# Designing a minibinder for a MarR family repressor

The target is the MarR family 2-MHQ and catechol resistance regulon transcriptional repressor from Microbacteriaceae.

Target sequence: MLRFIHAVAQEGAAELREFGLTPAQYQLLVQVGRRPGVAQWQLVEAFGVTKGNVSQLVKRLEQAGLVERARVKASDELSLTDSGRALLERVMPAHDEFMDRQFAALDRGELDTLMRLIMRLARP

Starting binder: SSEEAEEEVKKLSDKQVILLVLLTHSLVMSGEITPKEGKRVLKKIAKNVKNPEVKKFALSFIN

Here is the predicted structure of the unmutated complex.
């Protein structure tokens, strides 16, 4: 059971590699997609890593045509390009389908209970 | 509170913990929580689980 679950979760990483993306680069795309106009310093906080690491991830995605910058006031703000959105639309559903199968046996009350627990655990 | 949430984890069955881990991963992948938040959740889950196979499962998502 657990090894099968790991194998299916790893399938998405193989697809990312075909598009020239690491898992970290993919996660950056997801955060930018959720927060259009996010500043790089906000991504540093979201990832809990160095400014240099985030800068390299952003640069790579920008060079790949997946993310774009806009200068707003004294800050560079990030958003997805059409290509970046299209990539997420291809990759995310495989993970969603796998997760949907795992949660199919839960009723809404059980799911809500787990969701609330996660949000409480996520606090520092 | 976080401490009360960790006590709730201790009361969950192994199946419920596995589902909690998977749901946490799904929320990170969809961007509903950040990777930093997801890592924090998974560490707290693993800390409060007795079954070593389930603990190892939770930790595998942190790398």
């Amino acid at each position: 059971m657990l090894r099968f679950i790991h194998a299916v979760a790893q399938e998405g990483a193989a697809e990312l590699r075909e598009f020239g993306l690491t898992p970290a680069q993919y996660q950056l795309l997801v955060q930018v997609g959720r927060r259009p106009g996010v500043a790089q310093w906000q991504l540093v906080e979201a990832f809990g890593v160095t400014k240099g690491n985030v800068s390299q991830l952003v640069k790579r995605l920008e060079q790949a045509g997946l993310v774009e910058r806009a200068r707003v006031k004294a800050s560079d703000e990030l958003s997805l390009t059409d290509s970046g959105r299209a990539l997420l639309e291809r990759v995310m559903p495989a993970h969603d389908e796998f997760m949907d199968r795992q949660f199919a046996a839960l009723d809404r009350g059980e799911l809500d209970t787990l969701m609330r627990l996660i949000m409480r655990l996520a606090r520092p | 509170s976080s401490e009360e949430a960790e006590e709730e984890v201790k009361k969950l069955s192994d199946k419920q913990v596995i589902l909690l881990v998977l749901l946490t991963h799904s929320l990170v992948m969809s961007g509903e929580i950040t990777p930093k938040e997801g890592k924090r959740v998974l560490k707290k889950i693993a800390k409060n689980v007795k079954n070593p196979e389930v603990k190892k499962f939770a930790l595998s998502f942190i790398n």

All structures and binding changes described here were predicted by computation, and none was confirmed by measurement.

## Helices 2 and 3 and the target's two ends

Carrying S2->D, G31->Q and R40->E, the binder was predicted to bind the target as before. Binder R40 had hydrogen-bonded to the backbone of target A122 and rested against R123 and P124, whereas glutamate made no lasting contact. Binder Q31 traded a backbone hydrogen bond with target R34 for packing, and D2 only brushed the target. The starting binder remained the working design.

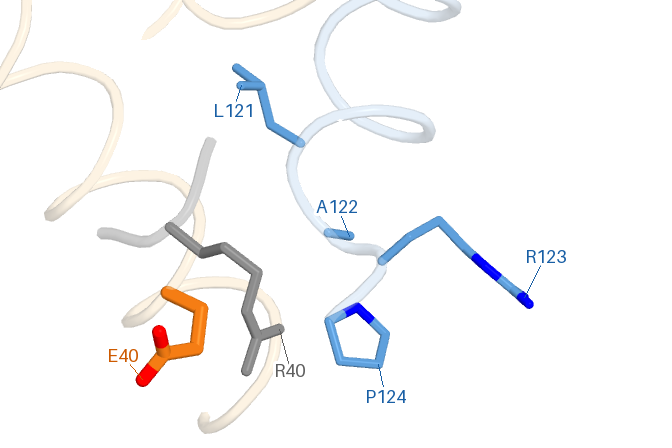
R40->E near target A122, R123 and P124, with the old side chain gray, the new one orange and target residues blue. These views use one predicted model apiece and draw its polar contacts as dashes; the text follows the consensus of the predictions, so the two can differ.

Binding-wise, the variant with L19->F and R40->Q was unchanged in the prediction, and it was set aside. On the binder's helix 2, F19 kept leucine's contact with target L106 but exchanged F103 for F4, plausibly an even hydrophobic trade. Binder Q40 only grazed target A122.

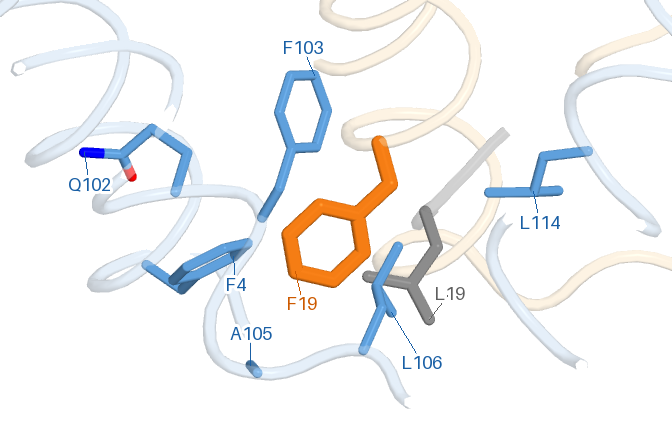
L19->F among target F4, F103, L106 and L114.

When it came to R40->K, predicted binding stayed where it was. Lysine preserved the positive charge and the hydrogen bond to target A122, but lost R123 and P124. Since variants with and without that bond fared alike, it appeared dispensable. The binder kept R40.

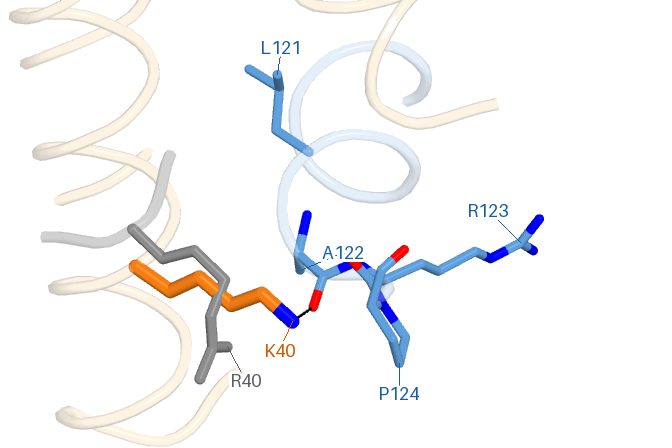
R40->K beside target L121, A122, R123 and P124.

V17->A with L59->E, compared with the working design, was predicted to preserve affinity, and neither was adopted. These binder positions, in helices 2 and 4, had no stable target contact before or after. Binder I18, L22 and S26 lost contacts with target L2, I5 and M99, respectively, but this recurred with unrelated replacements and probably reflected variation in the modelled pose.

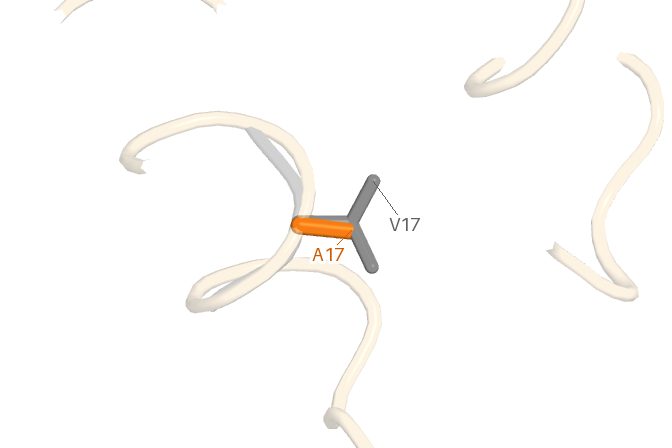
V17->A, with the old binder overlaid on the new pose and no target residue near enough to draw.

Given K44->M, the binder was expected to bind as readily as before. Methionine, on helix 3, could not make lysine's hydrogen bonds to the backbone of target L121 and R123, but still lay against L121. Binder E37 gained a salt bridge with target R123, which may have compensated. The working design stayed the same.

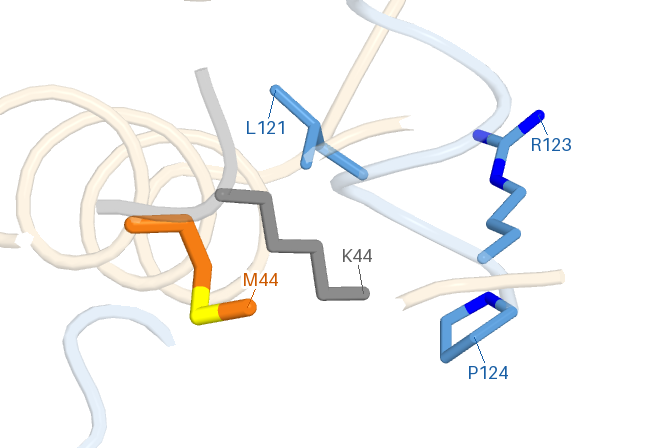
K44->M beside target L121, R123 and P124.

## The middle of the interface and its edges

For S1->M with L27->A, computed binding was unchanged, and the pair was dropped. Binder L27 had nestled against target M115 and I118, while the smaller alanine reached only M115, suggesting that full coverage was not essential here. At the binder's N-terminus, methionine lost serine's faint contact with target R120.

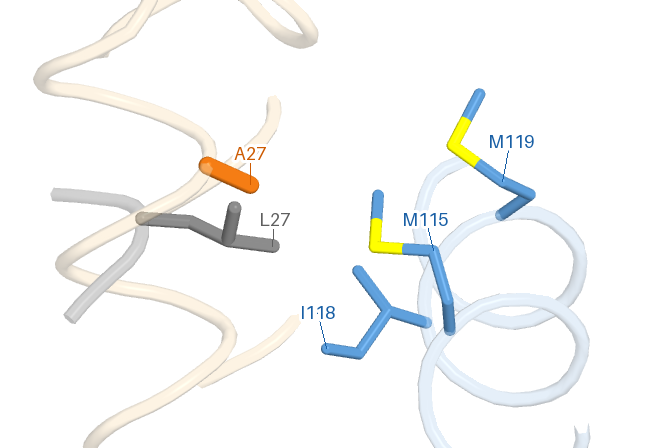
L27->A facing target M115, I118 and M119.

As for L27->I, predicted binding held level. Isoleucine has leucine's size and hydrophobic character, and it met the same target residues, M115 and I118. The different branching offered no evident advantage, and the binder retained L27.

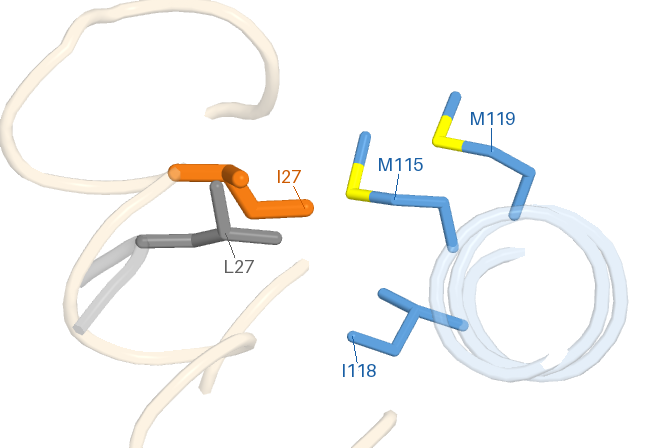
L27->I facing target M115, I118 and M119.

E4->Y, V28->L and E37->H together were predicted to maintain affinity and were not carried forward. Binder Y4 lost glutamate's marginal contact with target R120, and position 28 merely skimmed Q31 instead of Q27 and V30. Binder H37 settled against target A122, which glutamate had only grazed. All had begun on the fringe of the interface, so there was probably little to lose.

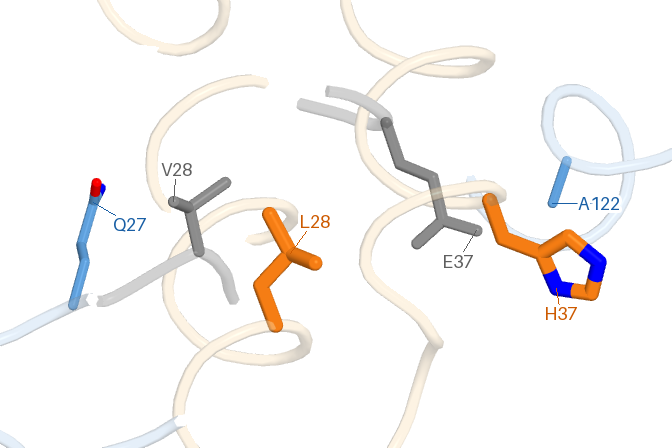
V28->L and E37->H with target Q27 and A122.

With I18->V, the modelled binder bound the target as before. Isoleucine had touched target L2, and the shorter valine met F4 and I5 instead. The target's hydrophobic N-terminal helix seemed to accept either branched side chain, and I18 stayed.

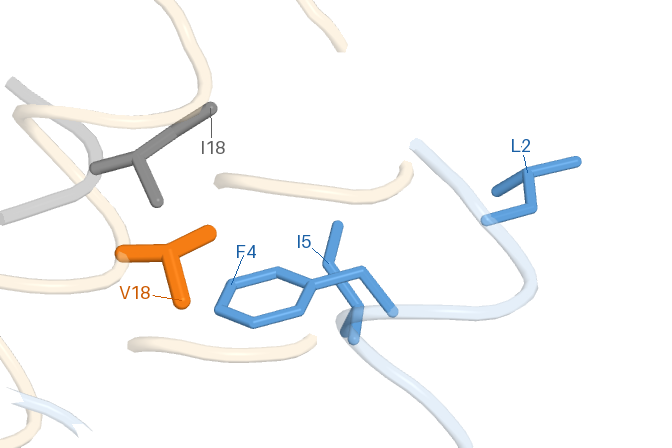
I18->V near target L2, F4 and I5.

## Helix 3 and the target loop at G48

In predicted binding, the P35->F variant was unchanged. Binder P35, at the start of helix 3, lay against target Q31 and F47, and phenylalanine added Q27 and A46. The wider contact brought no computed benefit, so proline was retained.

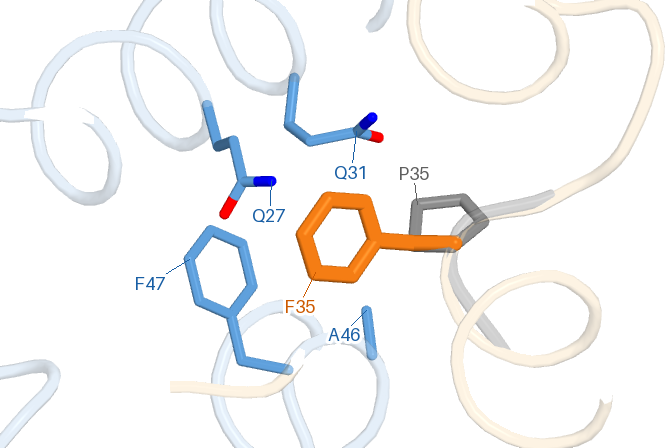
P35->F near target Q27, Q31, A46 and F47, with the old binder overlaid on the new pose.

When it came to K39->R with A58->V, predicted binding got better. Binder K39 had no persistent partner, but arginine hydrogen-bonded to the backbone of target F47 and G48. Its guanidinium group can donate to neighboring carbonyls at once, which suits an exposed loop. Binder position 58 made no stable contact as either residue. Arginine was thus the likelier contributor, although the replacements were not separated. Both entered the working design.

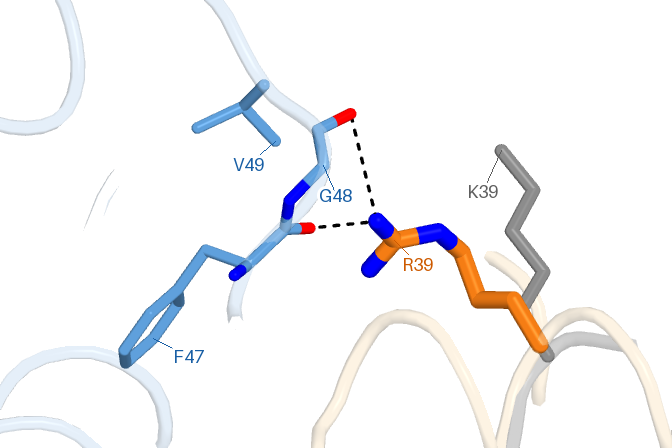
K39->R beside target F47, G48 and V49.

## Along helix 2

K15->E, compared with the new working design, was predicted to preserve affinity. Neither side chain engaged the target steadily from this binder position, which probably explains why reversing the charge mattered so little. The variant was set aside.

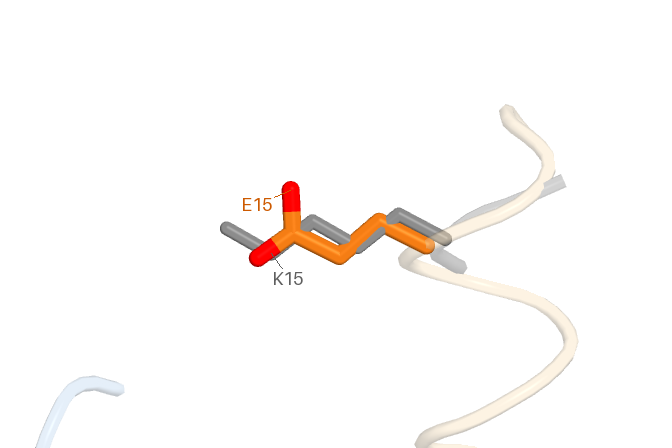
K15->E, with no target residue near enough to draw.

Bearing H25->Y, the binder was predicted to bind the target more readily. In the working design, H25 had no dependable contact, whereas tyrosine lay against target A9 and M99. Its larger ring plausibly covered these nonpolar side chains better than the more polar imidazole could. Binder F61 also gained contact with target I5. Y25 was carried forward.

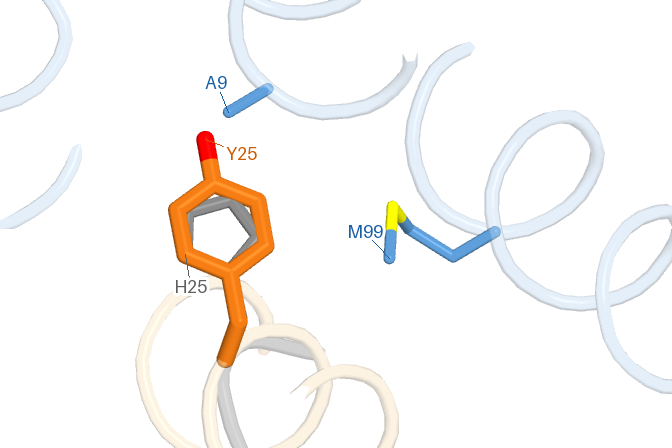
H25->Y with target A9 and M99.

## Helix 3 and the approach from helix 2

Binding-wise, the variant with P35->V, R39->N and K44->L was severely impaired in the prediction, and it was discarded. The short N39 lost arginine's hydrogen bonds to target F47 and G48, and binder T34 lost its bond to A46. Binder V35 kept target F47 and added Q31, while L44 kept L121 but shed lysine's hydrogen bonds. K44->M had shed those without penalty, so a loosened hold around the target loop was the more plausible cause, though no replacement was isolated.

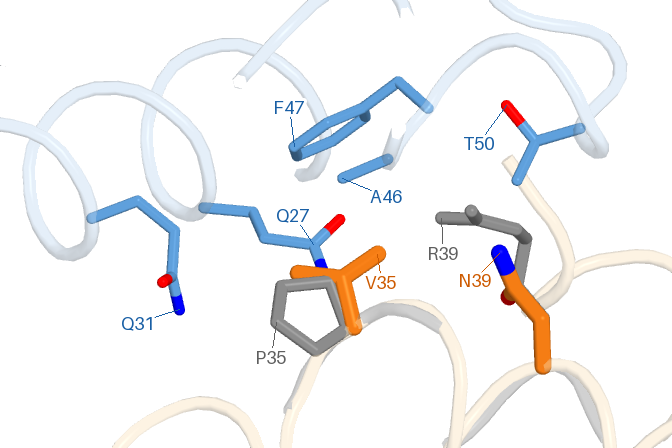
P35->V and R39->N near target Q27, Q31, A46 and F47, with the old binder overlaid on the new pose.

Turning to M29->G, R39->K and R40->Q, predicted binding got far worse. Binder M29 had lain among target P23, Y26, Q27 and H95, but glycine left only a backbone hydrogen bond to R34 and may also have destabilized helix 2. Binder K39 touched target V49 without arginine's hydrogen bonds, and Q40 lost A122 and P124. Glutamine had been tolerated there earlier, pointing to positions 29 and 39 without distinguishing them. None was kept.

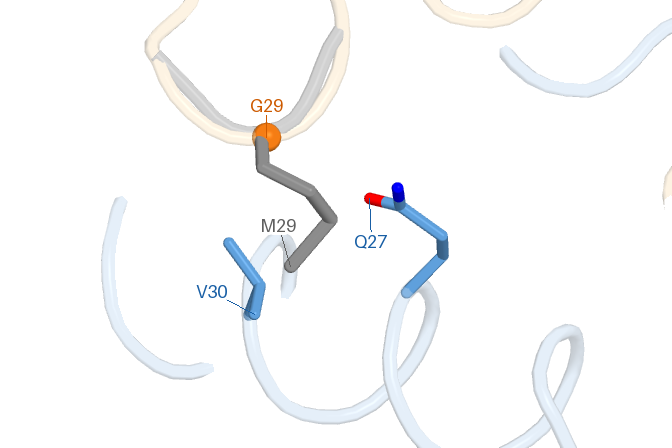
M29->G near target Q27 and V30, with the old binder overlaid on the new pose.

## Contacts with the target's termini

K15->E, R40->M and K44->M, compared with the working design, were predicted to enhance affinity, and all were adopted. Binder E15 brushed target M1. The methionines gave up hydrogen bonds to the target's C-terminal backbone, with M44 resting on L121 and M40 just reaching it. Binder E32 gained a backbone hydrogen bond to target R123, and E37 a salt bridge.

Removing positive charges may have made R123 easier to approach. However, that salt bridge had also appeared in the neutral K44->M variant and the much poorer one containing K44->L, so it could not explain the gain alone. K15->E had also been neutral by itself, and R40->M was never isolated, leaving the credit with the combination.

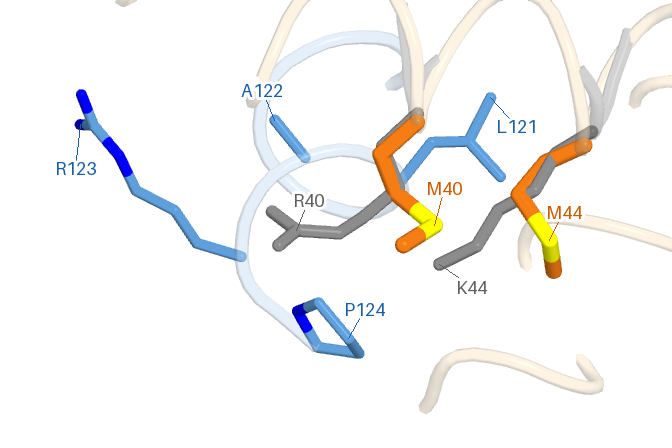
R40->M and K44->M beside target L121, A122, R123 and P124.

With F57->V, the binder was predicted to bind more readily. On helix 4, phenylalanine had touched target L2 and I5, while valine kept only L2. However, binder S60 gained a hydrogen bond to target H6, and F61 gained contacts with H6 and A9. Removing the bulky ring may have let this helix settle better against the target's N-terminal helix. V57 joined the working design.

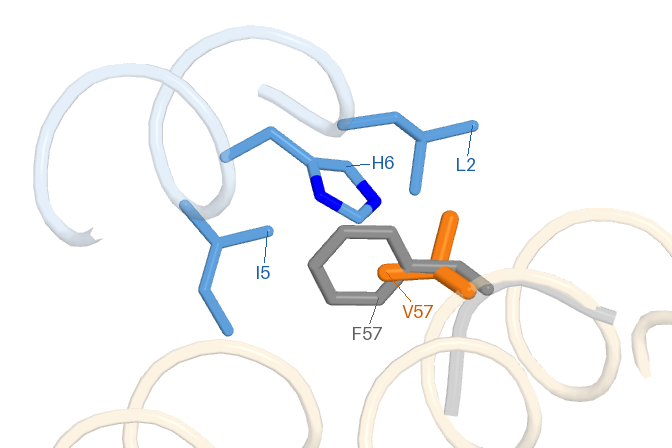
F57->V near target L2, I5 and H6.

## The hydrophobic center and the target loop

For L27->Y with R39->K, computed binding was impaired, and the working design stood. Binder Y27 added target M119 to leucine's M115 and I118, but binder S26 and V41 lost F103 and I118, respectively, perhaps through crowding. Binder K39 only grazed target G48, without arginine's hydrogen bonds. Either replacement could have been responsible, although every variant that gave up R39 had fared worse.

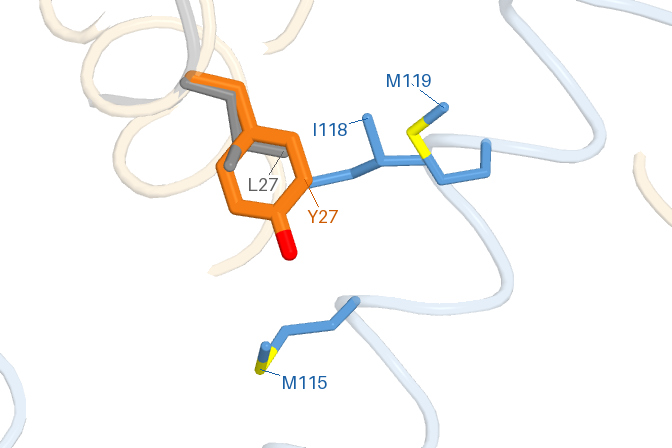
L27->Y facing target M115, I118 and M119.

## What this target wants from a binder

The best design combined K15->E, H25->Y, K39->R, R40->M, K44->M, F57->V and A58->V. It had a confidently modelled interface and was predicted to bind far better than the starting binder.

Final binder: SSEEAEEEVKKLSDEQVILLVLLTYSLVMSGEITPKEGRMVLKMIAKNVKNPEVKKVVLSFIN

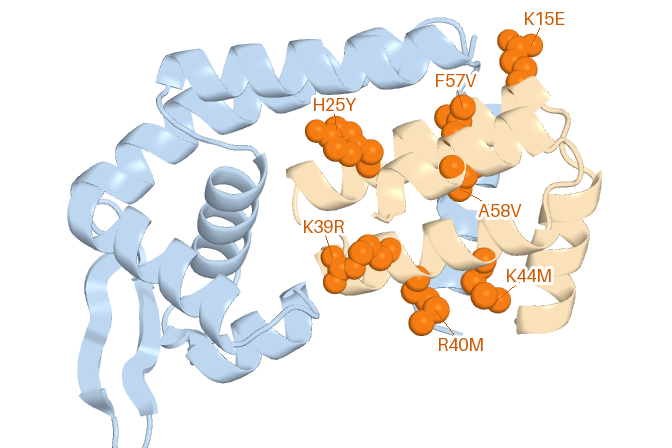
The final complex, with the target pale blue, the binder pale orange and side chains that differ from the start as orange spheres.

The predictions favored a hydrophobic helix 2. Binder L20, L22 and L23, never varied, covered target residues including M99, F103, L114 and I118. Aliphatic side chains sufficed at binder positions 18 and 27, tyrosine beat histidine at 25, and M29 filled the site by target Y26 and H95. On helix 4, the models preferred valine to phenylalanine at 57, with S60 and F61 meeting target H6.

At the edges, the predictions favored binder R39, hydrogen-bonding to the backbone of target F47 and G48. Near the target's C-terminus, they favored methionines at binder positions 40 and 44 in combination with E15, while binder E8 and E37 paired with target R120 and R123.

The computed outcomes argued against giving up R39 and, less directly, against glycine at binder position 29 or tyrosine at 27, though each was tested only alongside other replacements. Extra bulk was no guarantee either, since phenylalanine at 35 touched more of the target without improving predicted binding.